Nanobody substitutions against an archaeal cupin domain

The nanobody covers a patch of an archaeal cupin type-2 domain-containing protein made up of a lysine-rich helix, several strands and a loop that carries a tyrosine. Every structure and binding effect described here is predicted by computation, not measured.

Target sequence: MKLTEIHKDKRGEILSVTGLKKFEEITIFTTKATYARGGCIHKKNSEHLCVVEGKINYVYEVYQHSKILKAGQSITISPNTPHYFIALEDSVVLEWGATAKEKKEKYLKFREIVEKINEKNKS

Starting nanobody: QVQLQESGGGLVQPGGSLRLSCAASGSISSIANTGWYRQAPGKQREPVAISDLLNYPEYAEPVKGRFTISRDNAQNKVYLQMNSLKPEDTAVYYCWLNELLTGRESWGQGTQVTVSS

Numbering runs sequentially along each chain, with no antibody scheme. At the start, the binder's CDR1 and CDR2 lie against the target helix from K109 to K120, CDR2 also reaches target V62 and Y63, and CDR3 meets target strand residues N57, S66 and I86. All substitutions are in the binder. Each mutant is built on and compared with the reference, the best design so far.

1. What does L54A+Y56H do in CDR2? Result: The pair is expected to enhance affinity and becomes the reference. The smaller A54 gives up leucine's contacts with target E112 and I113 but still touches K116. H56 keeps tyrosine's packing on target K109 and hydrogen bond to E112, and now packs against E112 too. A compact polar ring may suit these charged neighbours, though either substitution could be responsible.

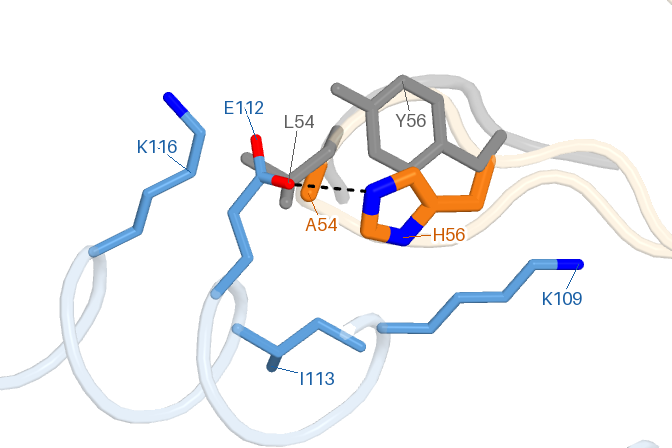
L54A+Y56H beside target K109, E112, I113 and K116, with old side chains gray, new ones orange and target residues blue. These views use one predicted model apiece and draw its polar contacts as dashes; the text follows the consensus of the predictions, so the two can differ.

2. How does S30Y+N33F+H56R+L101F, spanning all three CDRs, fare? Result: It ranks far lower, and no reliable pose emerges. In the reference, binder N33 hydrogen-bonds to target Q64 and Y84, which a phenylalanine side chain cannot do. Arginine at 56 would also bring positive charge near target K109. Both are plausible liabilities, but neither is tested alone.

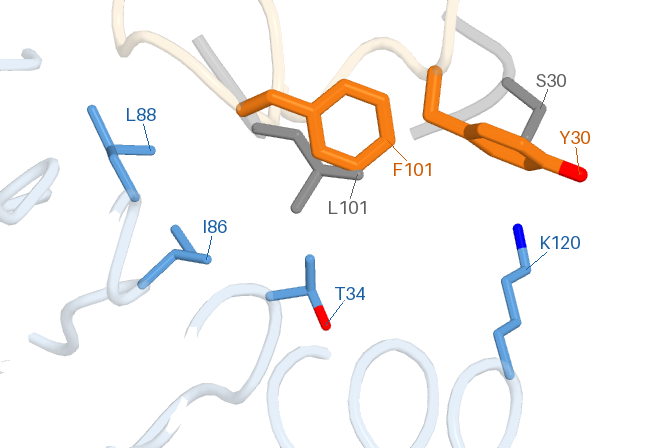
L101F and S30Y overlaid on the reference pose, with target T34, I86, L88 and K120.

3. What follows from A32L+Y59D+R104E, one substitution in each CDR? Result: The modelled interface deteriorates. Positions 32 and 104 have no stable target contact before or after, and 59 only grazes target Y63. Binder N33 loses its hydrogen bond to target Y84, but the substituted residues' own contacts do not explain the decline.

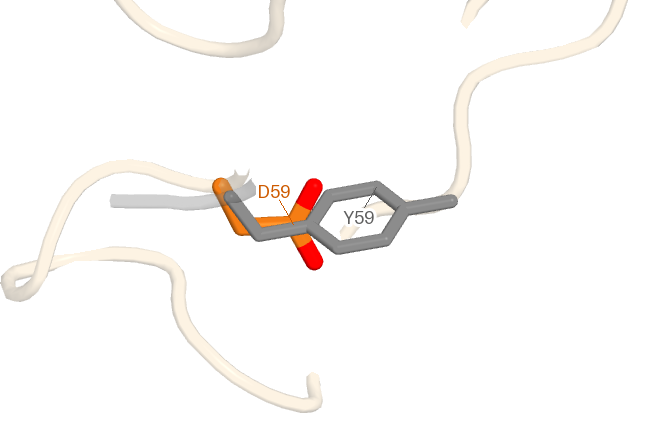
Y59D, with no target residue near enough to be drawn.

4. How does the interface respond to S30T+A54F+E58P+T102D? Result: Binding is predicted to weaken greatly. T30 gains a hydrogen bond to target K120, F54 spreads over target E112, I113 and K116, and D102 remains peripheral. P58 still packs on target V62 and Y63 but cannot keep the salt bridge to K109, and the bond from binder N33 to target Y84 goes. Lost polar contacts, or proline's constraint on the backbone, may outweigh the gains.

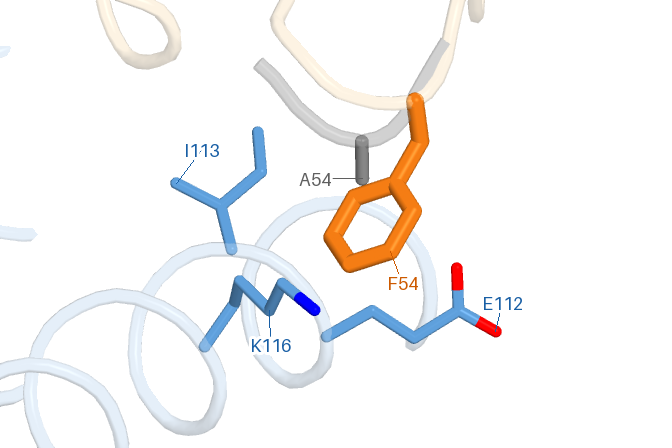
A54F alongside target E112, I113 and K116.

5. Where does A54V+Y59V+L100Y+G103A, in CDR2 and CDR3, stand? Result: It ranks lower. The valines leave their contacts unchanged, while Y100 additionally reaches target I117 and A103 presses against target N57 and I68. However, binder N33 and N98 lose their hydrogen bonds to target Y84 and S66, respectively. The added bulk in CDR3 may disturb the polar fit against the strands.

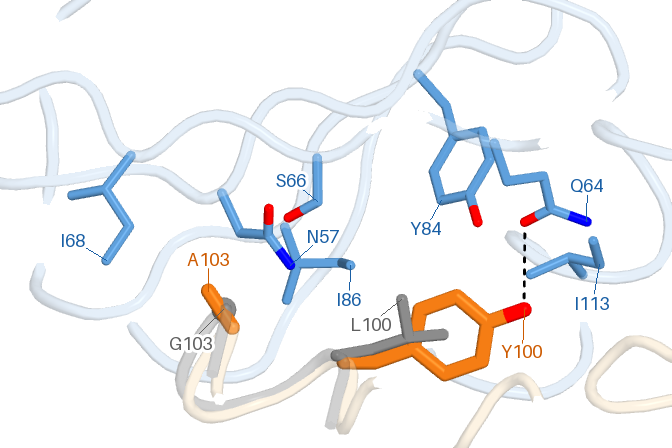
L100Y and G103A near target N57, S66, I68 and I86.

6. What happens with S29D+E58Y+N98R? Result: The mutant falls far below the reference and has no dependable pose. Binder S29 had no lasting contact, whereas E58 formed a salt bridge with target K109 and N98 hydrogen-bonded to target S66. Enlarging both polar contacts at once may be too disruptive on this reference.

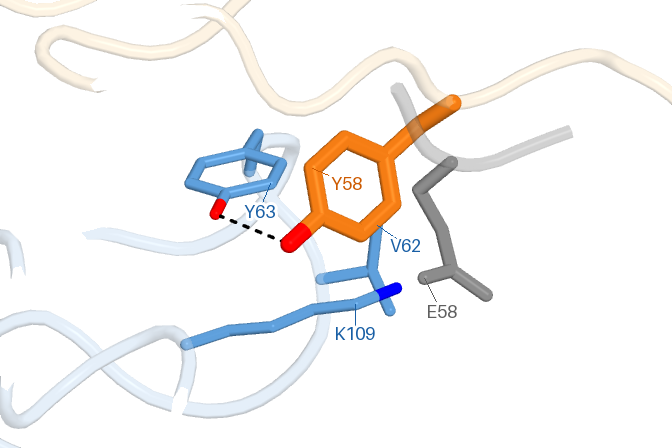
E58Y with target V62, Y63 and K109.

7. And I31L+H56R+E58Y+N98R? Result: This too ranks far lower, with its placement on the target unresolved. It shares two substitutions with mutant 6, and also alters binder I31, which rested on target I117 and K120. Removing the acid at 58 while adding arginine at 56 could make CDR2 less welcoming to target K109.

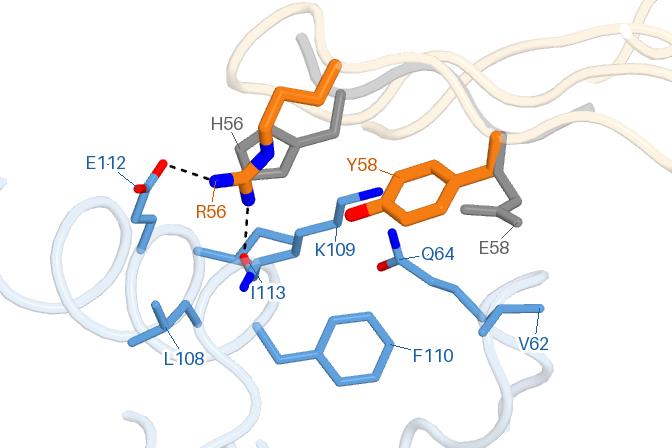
E58Y and H56R near target V62, Q64, K109 and E112.

8. What is the effect of I50M+L101Y, in CDR2 and CDR3? Result: The pair is expected to reduce affinity. M50 extends from target Y63 to Q64, and Y101 adds a hydrogen bond to the backbone of target T34 and packing on I86 and I117. Binder residues 59 and 60 gain backbone hydrogen bonds to target Y63, while binder N33 loses its bond to target Y84. These mostly added contacts do not account for the decline.

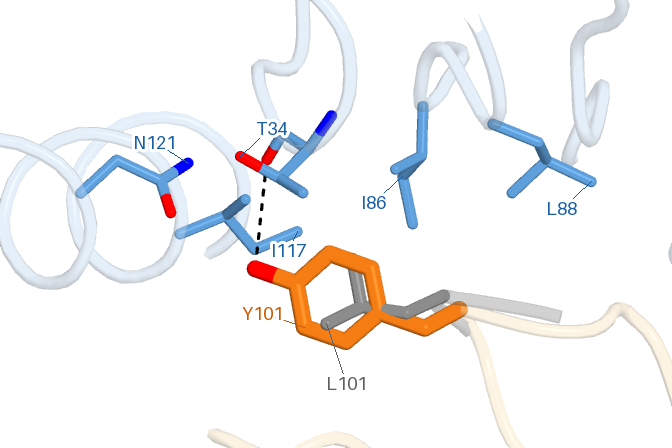
L101Y among target T34, I86, L88 and I117.

9. What about the same pair with a further CDR2 substitution, I50M+E58Y+L101Y? Result: The modelled interface again deteriorates relative to the reference. M50 and Y101 behave as in mutant 8. Y58 keeps contact with target V62 and Y63 but trades the K109 salt bridge for packing, and binder A54 leaves target K116. Since mutant 8 also ranks lower, the missing bridge need not be the cause.

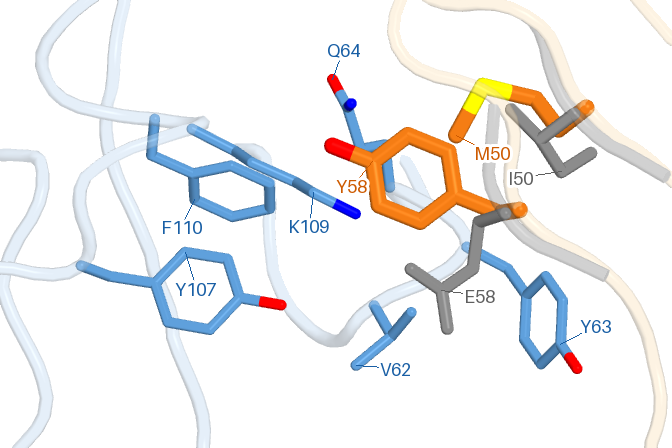
E58Y and I50M beside target V62, Y63, Q64 and K109.

10. How does D52E+Y59W, both in CDR2, turn out? Result: Binding is predicted to weaken sharply, and no trustworthy pose is found. In the reference, binder D52 hydrogen-bonds to target Q64 and sits against I113. Glutamate keeps the charge but may be too long for that space. The bulky tryptophan, at a position that only brushed target Y63, could also be responsible.

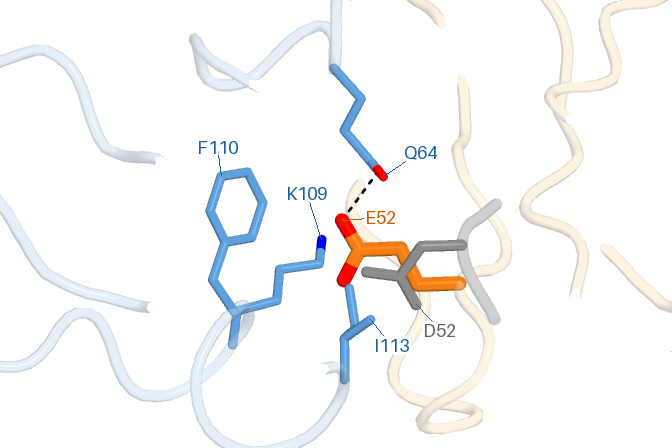
D52E with target Q64, K109, F110 and I113.

11. What comes of L53F+L101Y, in CDR2 and CDR3? Result: Predicted affinity is essentially unchanged, and the reference stays. F53 adds target K120 to leucine's contacts with K116 and I117, and Y101 makes the same contacts as in mutant 8. Both rings appear to fit without a net benefit. This makes I50M the likelier liability in mutant 8.

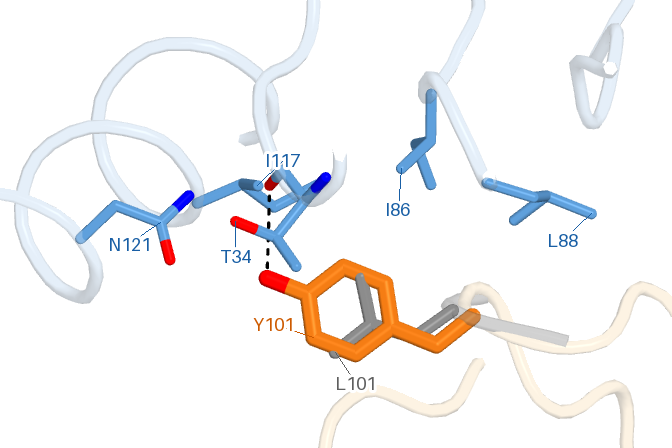
L101Y near target T34, I86, I117 and N121.

12. How does S30D+T34V+L53I+Y59D, in CDR1 and CDR2, compare? Result: The modelled interface improves, and this mutant becomes the reference. D30 turns a glancing contact with target K120 into a salt bridge, and the branched I53 adds target I113 to K116 and I117. Binder V34 has no steady contact and D59 only skims target Y63.

Elsewhere, binder I50 gains target Q64 and A60 gains Y63, while binder A54 leaves target K116. The bond from binder N33 to target Y84 is lost here too, so it seems dispensable. Charge pairing and a closer hydrophobic fit on the helix are plausible reasons for the gain, though neither is isolated.

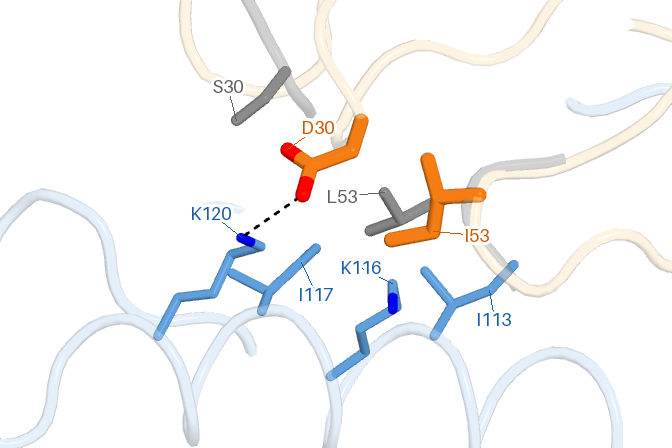
L53I and S30D along target I113, K116, I117 and K120.

13. What does I50P+N98Q do in CDR2 and CDR3? Result: It ranks far lower. The pose shifts, and P50 lacks isoleucine's packing on target Y63 and Q64. Binder N33 and D52 both lose their hydrogen bonds to target Q64, and framework P47 leaves target Y63. New contacts, including a bond from Q98 to target N57, do not compensate. Proline may distort the part of CDR2 that holds the target loop.

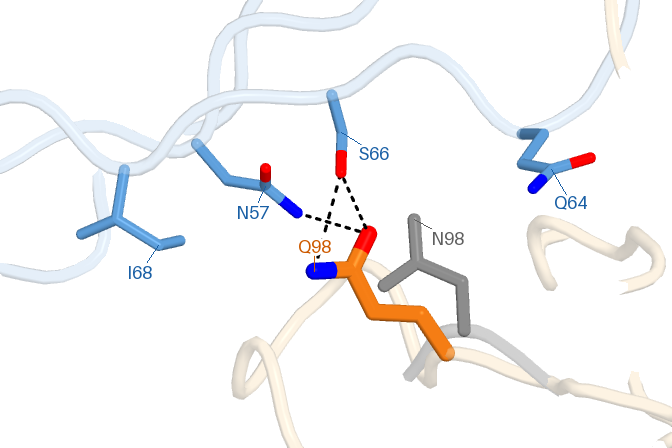
N98Q with target N57, Q64, S66 and I68.

14. Where does S29D+E58Y+L101Y land? Result: It ranks about level with the reference and is not carried forward. Y58 gives up the salt bridge and its contact with target Y63, but packs on target V62, K109 and F110 and hydrogen-bonds to Q64. Binder D52 loses its own bond to that glutamine. Y101 adds target I86 and I117, while D29 hardly reaches target K120. The bridge at 58 therefore looks replaceable in this setting.

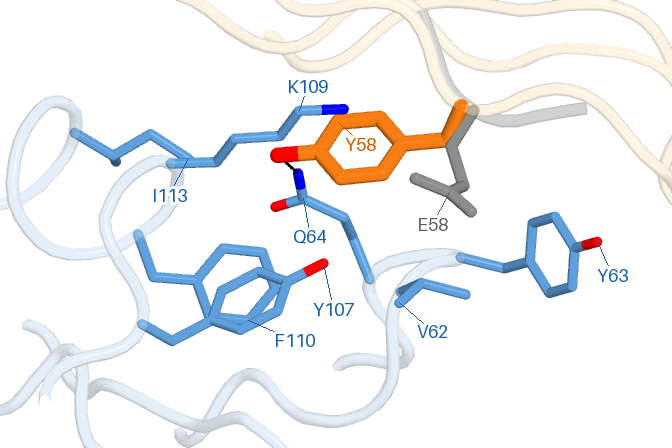
E58Y among target V62, Q64, K109 and F110.

15. What happens with S29D+N98R+L101Y, in CDR1 and CDR3? Result: This set is predicted to weaken binding. R98 keeps the hydrogen bond to target S66 and packs against it, Y101 adds target I86, and D29 stays marginal. Binder L100 loses its backbone hydrogen bond to target N57. Having N98R in place of mutant 14's E58Y suggests that arginine fits less well in this combination.

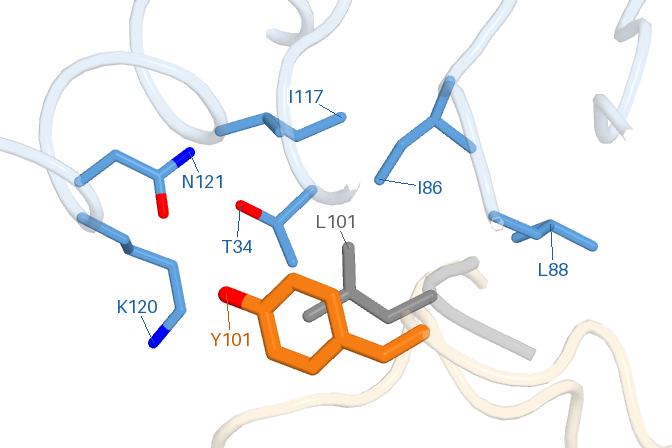
L101Y with target T34, I86, L88 and K120.

16. How does D30Q+N33G+E58P+G103S fare? Result: It drops far down the ranking, with no credible pose. The substitutions remove the side chains that form salt bridges with target K120 and K109 and a hydrogen bond with target Q64. They also enlarge a CDR3 glycine lying near the strands. Losing three polar anchors together is a likely explanation.

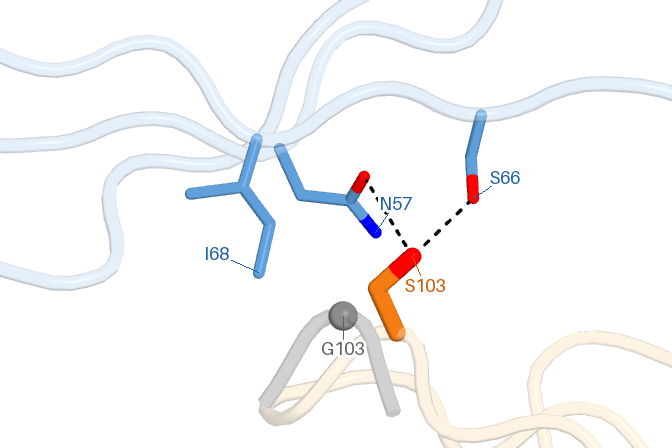
G103S near target N57, S66 and I68.

17. What is the outcome of D30P+H56L+G103A? Result: It ranks far below the reference and cannot be placed with any certainty. Proline cannot form the salt bridge to target K120, and leucine cannot supply histidine's hydrogen bond to target E112. Both ends of the helix contact may thus loosen, although the added methyl at 103 could contribute.

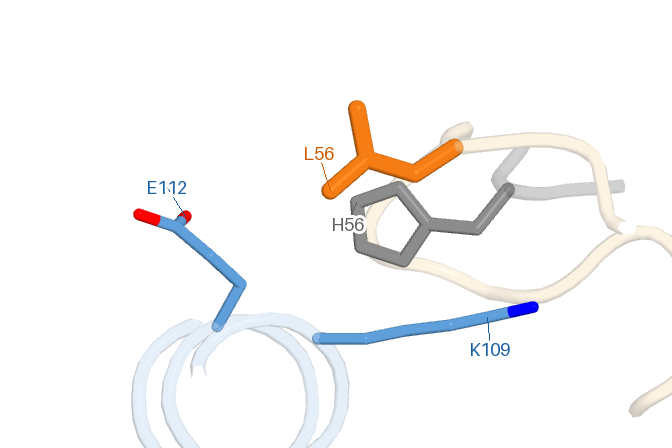
H56L beside target K109 and E112.

18. What does A32L+N98R+L101Y, in CDR1 and CDR3, bring? Result: The set is expected to enhance affinity and becomes the reference. L32 packs on target I86, which alanine did not reach, while binder L100 leaves target I86 and N57. R98 keeps the bond to target S66 and adds one to the Q64 backbone, and Y101 stays on target T34. Binder H56 gains a bond to the backbone of target K109.

The only difference from mutant 15 is A32L in place of S29D, which points to leucine covering a hydrophobic spot. Context seems to matter, because L32 makes no steady contact in mutant 3.

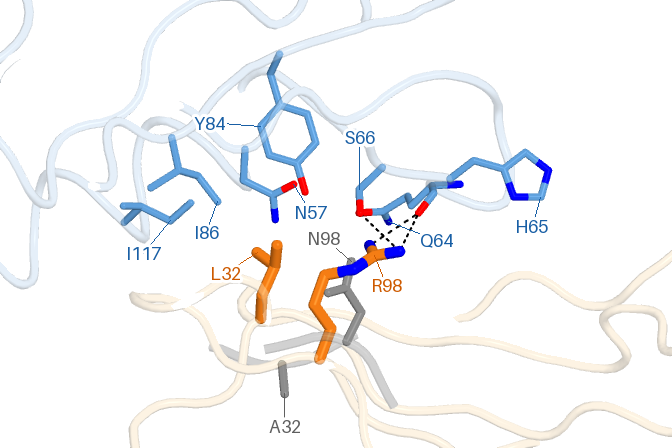
N98R and A32L with target Q64, S66, Y84 and I86.

19. How does D30E+N33T+P57E+Y101T compare? Result: The modelled interface deteriorates. E30 preserves the salt bridge to target K120, and E57 adds a backbone hydrogen bond to target K109. However, T33 touches target Q64 without hydrogen-bonding, and T101 no longer rests on target T34. Binder R98 loses its bond to the target Q64 backbone, and binder I53 leaves target I113 and I117. These losses probably outweigh the new bond.

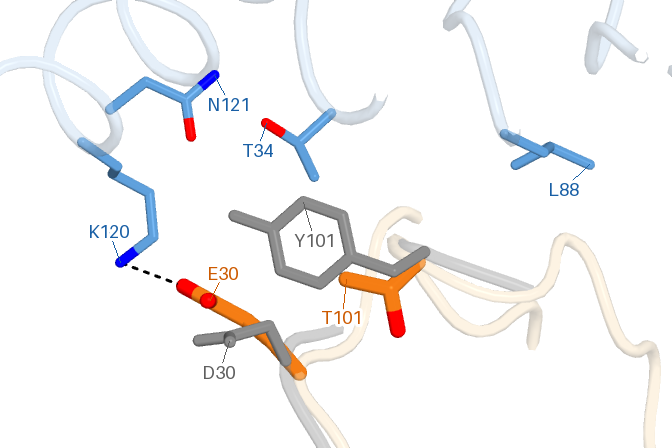
Y101T and D30E near target T34, L88, K120 and N121.

Mutant 18 is the best design overall. It ranks far above the start, has a confidently predicted interface, and carries S30D+A32L+T34V+L53I+L54A+Y56H+Y59D+N98R+L101Y.

Final nanobody: QVQLQESGGGLVQPGGSLRLSCAASGSISDILNVGWYRQAPGKQREPVAISDIANHPEDAEPVKGRFTISRDNAQNKVYLQMNSLKPEDTAVYYCWLRELYTGRESWGQGTQVTVSS

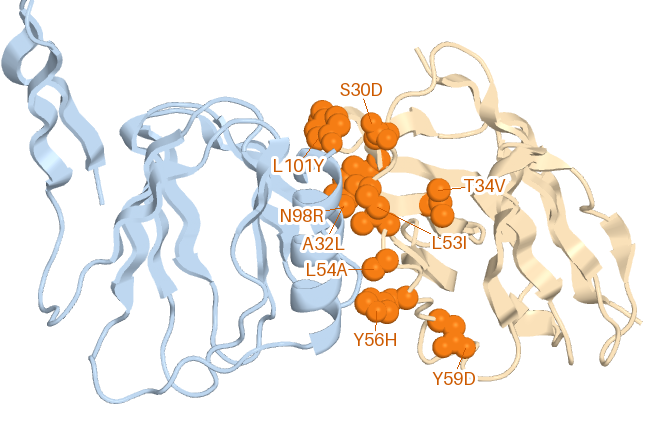
The final complex, with the target pale blue, the binder pale orange and side chains that differ from the start as orange spheres.

What does this target want from a binder? Along its helix, the predictions favor an acid at binder position 30 for K120, isoleucine at 53 on I113 and I117, a small residue at 54, and histidine at 56 between K109 and E112. At the target loop, they favor binder P47, I50 and A60 packing on Y63, with binder N33 and D52 hydrogen-bonding to Q64. Binder E58 pairs with target K109, though tyrosine can substitute in one setting. On the strands, they favor binder L32 over target I86, together with R98 bonding to target S66 and the Q64 backbone, and Y101 on target T34.

The predictions argue against proline at binder positions 30, 50 or 58, replacing N33 or H56, lengthening D52 and enlarging G103. Each of these appears only alongside other substitutions, so the warnings are provisional. Extra bulk or contact alone does not reliably improve predicted binding.